The target was a bacterial protein, the addiction module antitoxin RelB, and the binder was a nanobody.

Target sequence: MLESRVQEGKKGMTYGVEYLTVVQREDIPRLDTAIFMNAKKAIETKLQTAPAVFGKPLRQSLKGHRSLRVEDYRIVYRVESDIVVIIAMRHRRDVYHIAEMRV

Starting nanobody: DVQLVESGGGLVQAGGSLGLSCAASGTVSILAEMGWYRQAPGKQREMVATSIFLEPPKYADSAKGRFTISRDNAKNTVYLQMNSLKPEDTAVYYCNYRYTFGPGRARDYWGQGTQVTVSS

Co-folded model of the target and the binder:
Amino acid sequence: MLESRVQEGKKGMTYGVEYLTVVQREDIPRLDTAIFMNAKKAIETKLQTAPAVFGKPLRQSLKGHRSLRVEDYRIVYRVESDIVVIIAMRHRRDVYHIAEMRV
Amino acid sequence: DVQLVESGGGLVQAGGSLGLSCAASGTVSILAEMGWYRQAPGKQREMVATSIFLEPPKYADSAKGRFTISRDNAKNTVYLQMNSLKPEDTAVYYCNYRYTFGPGRARDYWGQGTQVTVSS
């Protein structure tokens, strides 16, 4: 479990991930288990390796943030140094409005 | 920062029961692994039981069937119900909070420990 993550960290540049408190309290509990596990896998395989490659950049009120697609859901995030900060994890219909209220 | 406050240790006769509680405060993540480890004199600290969000709890072989971990995420509190206690369960029990947020990146906090003594 933990040994494989340590081994991956030795092989190249990897990013840490932090979730805003509001994401943990409001967004994650609203996701069903399957969506959360898919989102977690996408964060680990895409954002913790190449966060500026996989997500698309956002504009206007969310300038400096990026969005990663997971099925009908979106992960809005920002990269701060070597940490990916998760701003929102919501259905595509709601995610950008919610993210705007958190930035 | 995370602070851990443990309670519930004490002296009990073999066959008895004790409940441990550990409340986490500060910048607490529901995604963190929380649980208990124990250390008897002259031995290394060992895992007893841990709880991770949306996963089955983990137990040491010595705890299975006798101990039950549960977690109240609203209170950021983890509980260990210990039944059928044996003298070999005598140890200092430590609450642990571990939040892993990347390869080689973790925030790891320990409580001060609470003594559990099981007399024969």
């Amino acid at each position: 479990m933990l040994e494989s993550r340590v081994q991956e960290g030795k092989k190249g540049m990897t990013y840490g991930v932090e979730y805003l408190t509001v994401v943990q309290r409001e967004d994650i509990p609203r996701l069903d288990t399957a969506i959360f596990m898919n989102a977690k896998k996408a964060i680990e395989t895409k954002l913790q390796t190449a966060p500026a490659v996989f997500g698309k950049p956002l504009r206007q009120s969310l300038k400096g943030h990026r969005s990663l697609r997971v099925e009908d859901y979106r992960i809005v995030y920002r990269v701060e140094s070597d940490i990916v900060v998760i701003i929102a994890m919501r259905h595509r219909r709601d995610v950008y409005h919610i993210a705007e209220m958190r930035v | 920062d995370v602070q851990l406050v443990e309670s519930g240790g004490g002296l009990v006769q073999a066959g008895g029961s004790l409940g441990l509680s550990c409340a986490a405060s500060g910048t607490v993540s529901i995604l963190a692994e929380m649980g208990w480890y124990r250390q008897a004199p002259g031995k290394q600290r060992e895992m007893v039981a841990t709880s991770i969000f949306l996963e089955p709890p983990k137990y040491a072989d010595s705890a299975k069937g006798r101990f039950t971990i549960s977690r109240d995420n609203a209170k950021n509190t983890v509980y260990l119900q210990m039944n059928s206690l044996k003298p070999e369960d005598t140890a200092v029990y430590y609450c642990n909070y571990r939040y892993t947020f990347g390869p080689g990146r973790a925030r790891d906090y320990w409580g001060q420990g609470t003594q559990v003594t099981v007399s024969s």

The site combined a strand, around target G16 to Y19, with a helical surface that included Q24, I28, T33 and F36. At the start, the nanobody's CDR3 lay along the strand while CDR1 and CDR2 covered the helices. Numbering runs sequentially along each chain, not by an antibody scheme.

Every structure and every effect on binding described here came from computation, not from experiment. Each step changed the nanobody and was compared with the incumbent, the best design up to that point.

## Step 1: S29Y

S29Y, in CDR1, was expected to hurt. The small serine had hydrogen-bonded to target Q24, and with tyrosine the complex could not be placed reliably. The ring may have been hard to accommodate there.

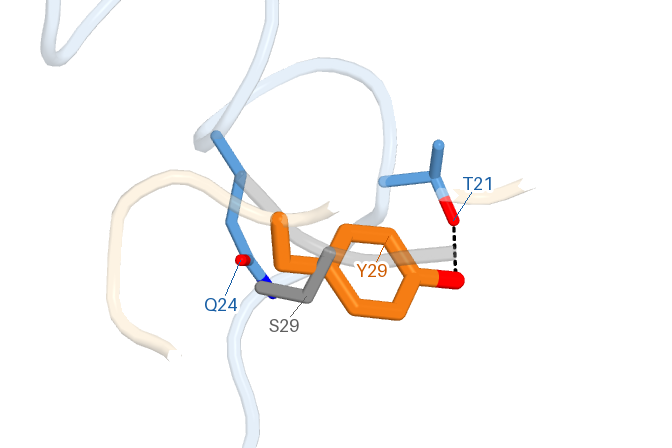
S29Y near target T21 and Q24, with the old side chain gray, the new one orange and the target's residues blue. Only one of the repeated predictions is pictured each time, with dashes for its possible hydrogen bonds; the text follows the consensus of the predictions, so the two can differ.

## Step 2: F101M/G102T/P103E

With F101M/G102T/P103E in CDR3, computed binding went down sharply. F101 had paired its backbone with target V17 and packed against I83, G102 had grazed G16 and Q48, and P103 had rested on T14. No dependable pose remained. Replacing glycine and proline together could have reshaped the loop, but no single change could be blamed.

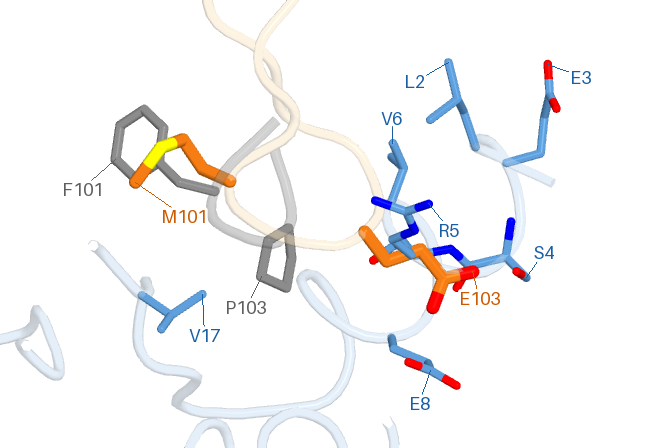
F101M and P103E, laid onto the earlier design's pose, near target L2 to V6, E8 and V17.

## Step 3: Y99Q

Y99Q was expected to hurt badly. This CDR3 tyrosine had only brushed target V17, E18 and Y19, yet glutamine left the binding mode uncertain. Such light contacts did not explain the loss; perhaps the ring supported the loop itself.

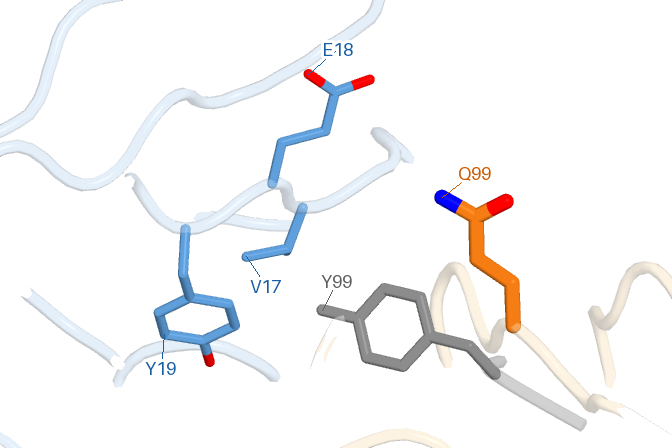
Y99Q beside target V17, E18 and Y19.

## Step 4: F53Y

F53Y, in CDR2, sent computed binding up and became the incumbent. Tyrosine packed against target I28 and F36 as phenylalanine had, keeping an aromatic ring on this hydrophobic patch. Elsewhere, nanobody I30 lost its backbone hydrogen bond and packing with target Q24. The contacts gave no clear reason for the gain.

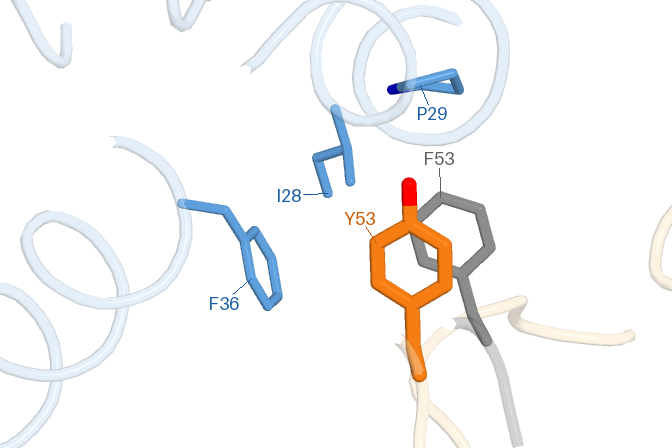
F53Y with target I28, P29 and F36.

## Step 5: R107G

Computed binding went down steeply with R107G. The CDR3 arginine had formed a salt bridge with target E18, and the glycine variant had no trustworthy pose. Losing the charge pair probably mattered, and glycine may also have loosened the loop.

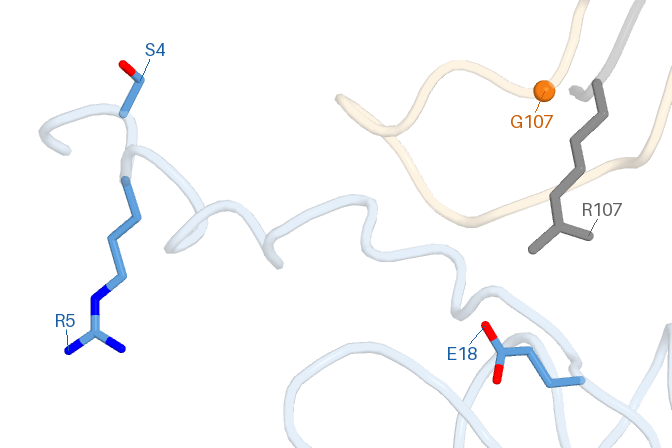
R107G near target S4, R5 and E18.

## Step 6: L31P/L54Y/G102S

L31P/L54Y/G102S, spanning all three CDRs, was expected to hurt greatly. Nanobody L31 had packed against target Y19, I28 and F36, L54 against T33 and F36, and G102 had skimmed Y15, G16 and Q48. The variant found no convincing placement. Proline restricts the backbone, tyrosine adds bulk and serine permits fewer turns than glycine, so any could have contributed.

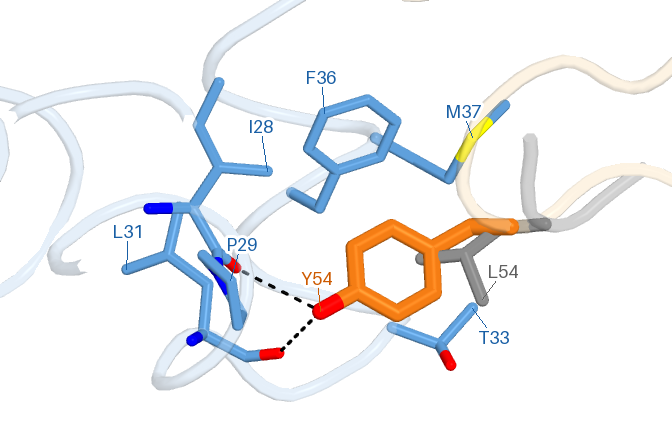
L54Y amid target I28, P29, L31, T33, F36 and M37.

## Step 7: L31I

L31I, in CDR1, brought computed binding down. Isoleucine reached the same target residues, Y19, I28 and F36. Nanobody F101 picked up packing against target I83, while E55 lost it against M37. Isoleucine branches closer to the backbone than leucine, which suggested that shape mattered here as well as hydrophobicity.

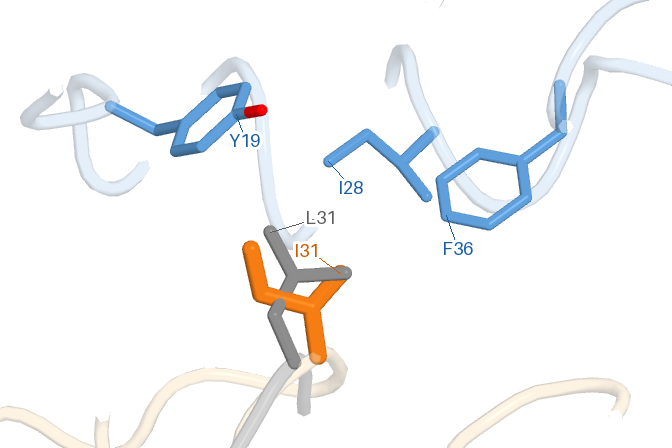
L31I against target Y19, I28 and F36.

## Step 8: P103L

P103L was expected to hurt. The CDR3 proline had lain against target M13 and T14, whereas leucine packed on D82. The salt bridge from nanobody R107 to target E18 disappeared, as did E55's packing on M37. Proline's rigid ring may have held the loop in a useful shape.

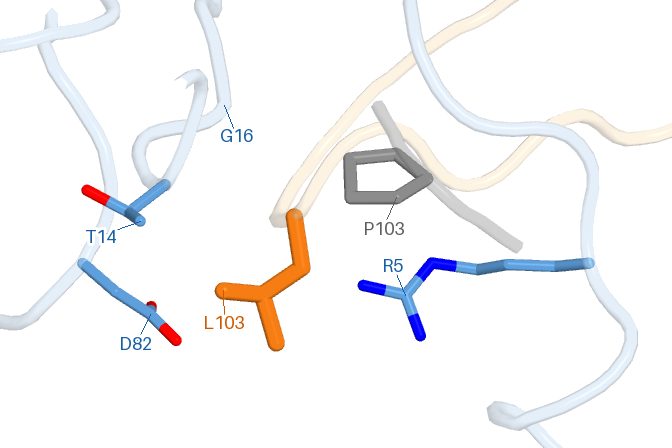
P103L, with the old binder laid onto the new pose, near target R5, T14, G16 and D82.

## Step 9: I30L

Computed binding went up with I30L, which joined F53Y in the incumbent. In CDR1, isoleucine had made only glancing contact with target Q24. Leucine made a backbone hydrogen bond to Q24 and packed against I28, and nanobody F101 gained packing on I83. As at position 31, leucine seemed to fit the helical surface better than its isomer.

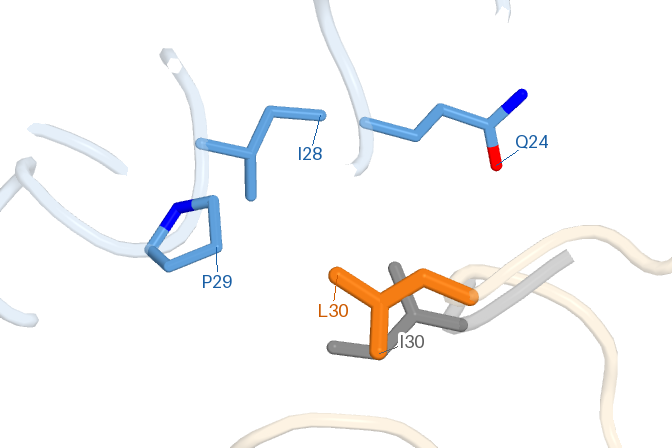
I30L beside target Q24, I28 and P29.

## Step 10: L30F/I52A/R105D

L30F/I52A/R105D drove computed binding far down, leaving no reliable pose. L30 had engaged target Q24 and I28, while I52 in CDR2 had no persistent partner. R105 in CDR3 had packed on target G16, hydrogen-bonded to the backbones of T14 and D82, and formed a salt bridge with D82. Putting an acid opposite that aspartate was a plausible cause, though it was not isolated.

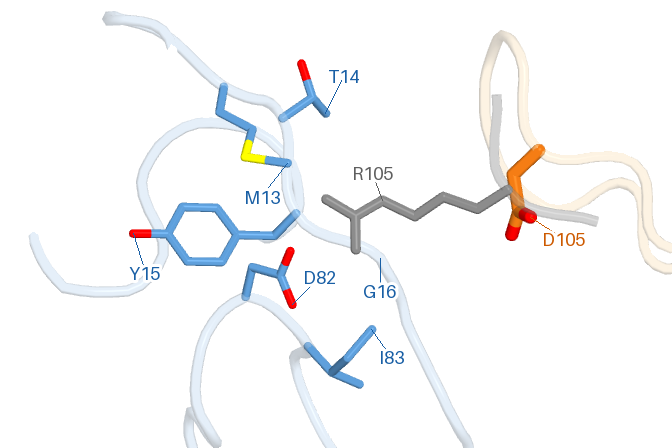
R105D, laid onto the earlier design's pose, near target M13 to G16, D82 and I83.

## Step 11: L54K

L54K left computed binding about level and was not kept. At this CDR2 position, lysine preserved leucine's packing against target T33 and F36 and added a hydrogen bond to T33. Its long hydrocarbon stem could apparently stand in for leucine, but the extra bond brought no clear benefit.

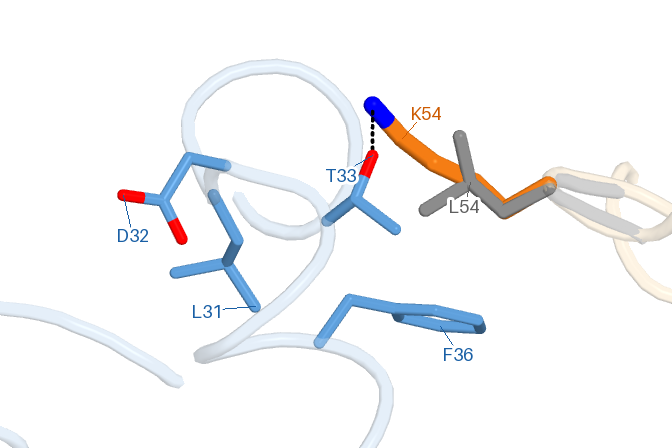
L54K, with the old binder laid onto the new pose, near target L31, D32, T33 and F36.

## Step 12: Y53F/F101W/R105V

Y53F/F101W/R105V was expected to hurt severely, and its placement was unresolved. It undid the earlier gain over target I28 and F36, enlarged the ring that packed on I83, and removed the arginine paired with D82. Valine could supply neither that charge nor those side-chain hydrogen bonds, although the changes shared the outcome.

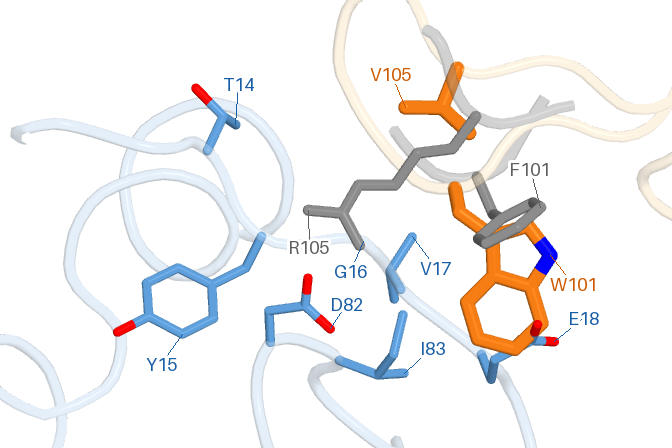
F101W and R105V, laid onto the earlier design's pose, near target T14 to E18, D82 and I83.

## Step 13: F101W

F101W alone made little difference to computed binding, and the incumbent stood. Tryptophan kept the backbone pairing with target V17 but lost the I83 packing and the backbone hydrogen bond to Q48. Nanobody Y99's hydrogen bond to the V17 backbone and R107's salt bridge to E18 also went. Those losses did not account for a level result, but tryptophan by itself evidently could not explain the previous step's drop.

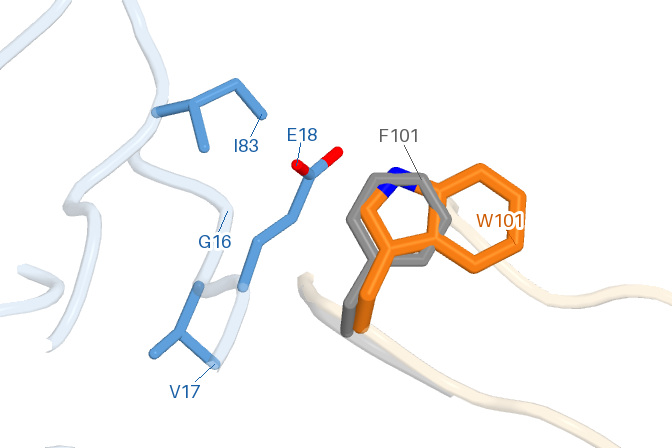
F101W with target G16, V17, E18 and I83.

## Step 14: D108E

Computed binding held steady with D108E, which was not adopted. Neither acid at this CDR3 position touched the target consistently, so a longer side chain with the same charge had little to alter.

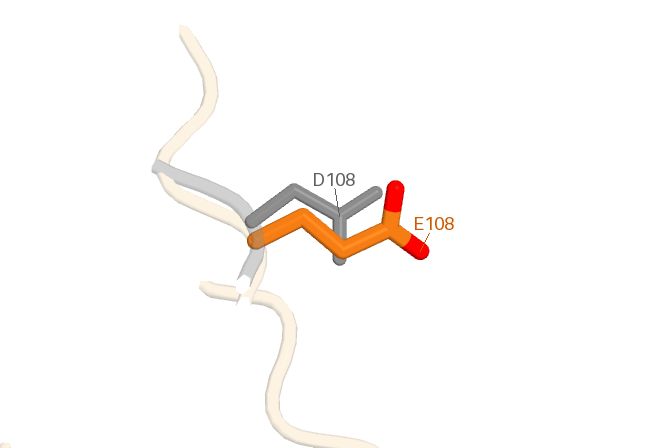
D108E, with no target residue close enough to be drawn.

## Step 15: I52T/L54N/T100E

I52T/L54N/T100E was expected to hurt. Positions 52 and 100 had no lasting target contact before or after, and N54 still packed against target T33 and F36. Asparagine offers less nonpolar surface than leucine or lysine, but the other changes could equally have disturbed the loops.

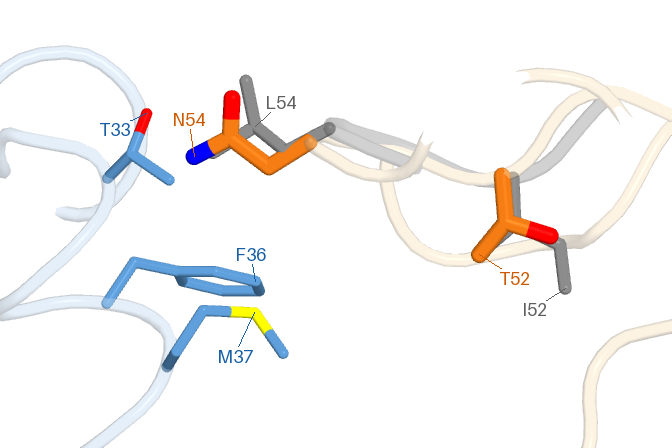
L54N and I52T near target T33, F36 and M37.

## Step 16: S29L/L54K/D108E

With S29L/L54K/D108E, computed binding went up substantially, and all three changes entered the incumbent. L29 gave up serine's hydrogen bond to target Q24 and had no stable contact of its own. K54 again packed on T33 and F36 and hydrogen-bonded to T33, while E108 stayed out of contact.

The pose shifted. Nanobody V28 and L31 now packed against target Q24, and L30 gained packing on P29 while losing its backbone hydrogen bond to Q24. Since L54K and D108E had each been neutral alone, S29L may have reseated CDR1 in a way tyrosine had not. It was never tried alone, however, so the gain belonged to the combination.

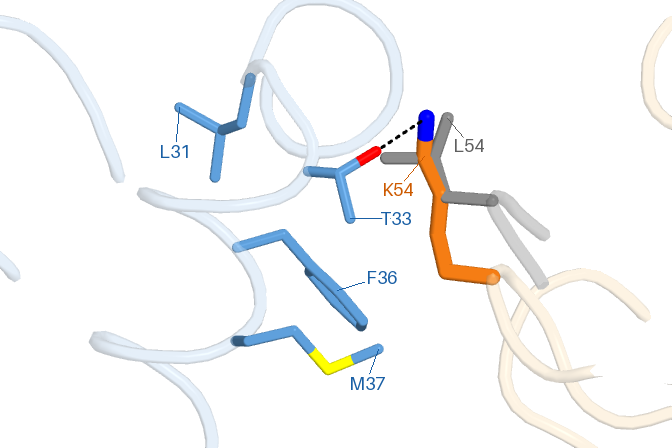
L54K near target L31, T33, F36 and M37.

## Step 17: F101D

F101D sent computed binding a long way down. Aspartate retained backbone pairing and packing with target V17, but lost the I83 packing and the backbone hydrogen bond to Q48, and the pose moved. It also brought a negative charge close to target E18, so repulsion probably compounded the loss of the ring.

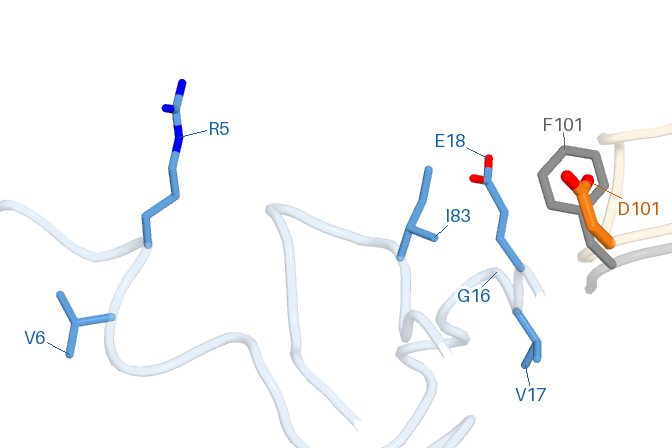
F101D among target R5, V6, G16, V17, E18 and I83.

## Step 18: F101L

F101L was expected to hurt heavily. Leucine kept only the backbone pairing with target V17, without phenylalanine's contacts to I83 and Q48. Nanobody Y99 lost its hydrogen bond to V17, and R107 its salt bridge to E18. In CDR1, V28 left target Q24, while L29 packed on it and L30 and L31 made backbone hydrogen bonds to it. A smaller, nonaromatic side chain seemed unable to seat CDR3, even without a charge clash.

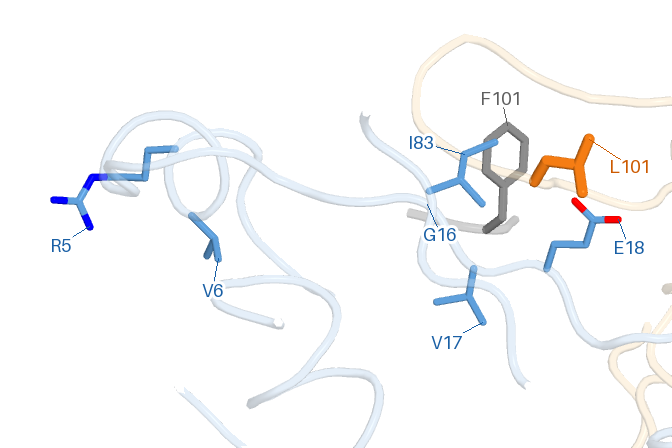
F101L among target R5, V6, G16, V17, E18 and I83.

## Step 19: F101W

On this incumbent, F101W took computed binding down. Tryptophan packed on target G16 and V17 and kept the backbone hydrogen bond to Q48, but lost the V17 backbone pairing and the I83 packing. The same change had been neutral earlier, suggesting that the shifted pose was less tolerant of a larger ring.

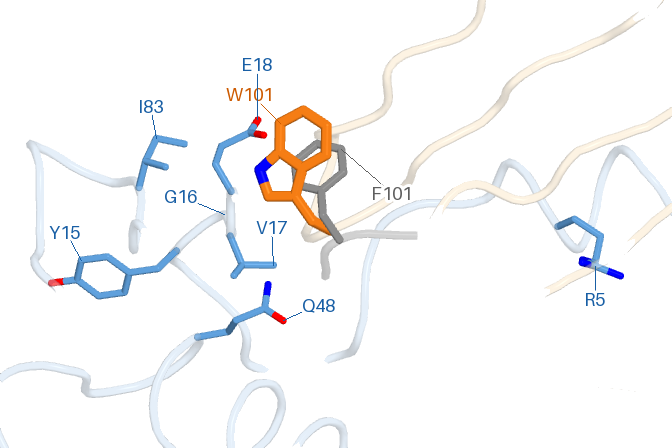
F101W among target R5, Y15 to E18, Q48 and I83.

## The resulting design

The best design came from step 16 and carried S29L/I30L/F53Y/L54K/D108E. Its computed binding was far above the start's, and its interface was predicted with confidence.

Final nanobody: DVQLVESGGGLVQAGGSLGLSCAASGTVLLLAEMGWYRQAPGKQREMVATSIYKEPPKYADSAKGRFTISRDNAKNTVYLQMNSLKPEDTAVYYCNYRYTFGPGRAREYWGQGTQVTVSS

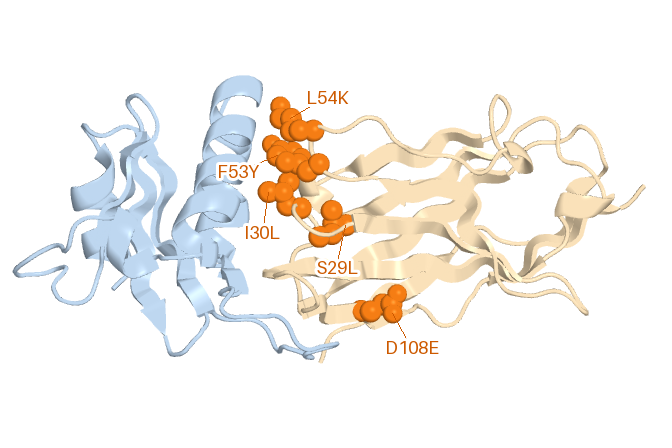
The whole final complex, with the target pale blue, the binder pale orange and the side chains that differ from the start as orange spheres.

On the target's helices, the predictions favored well-shaped nonpolar side chains around I28 and F36: leucine over isoleucine at nanobody positions 30 and 31, and tyrosine at 53. Position 54 accepted leucine or lysine against target T33 and F36. Leucine at 29 was favored only as part of a combination, while tyrosine there was disfavored.

Along the strand, they favored Y99, P103 and especially phenylalanine at 101, which paired its backbone with target V17 and reached I83. Around this core, nanobody R105 and R107 met target D82 and E18. Nanobody R98 and E55 also formed salt bridges, with target E8 and K40, though neither was varied.

The changes to avoid, by these predictions, were shrinking the aromatics at 99 and 101, placing an acid near target E18, and removing the arginines or the proline that appeared to hold CDR3 against the target.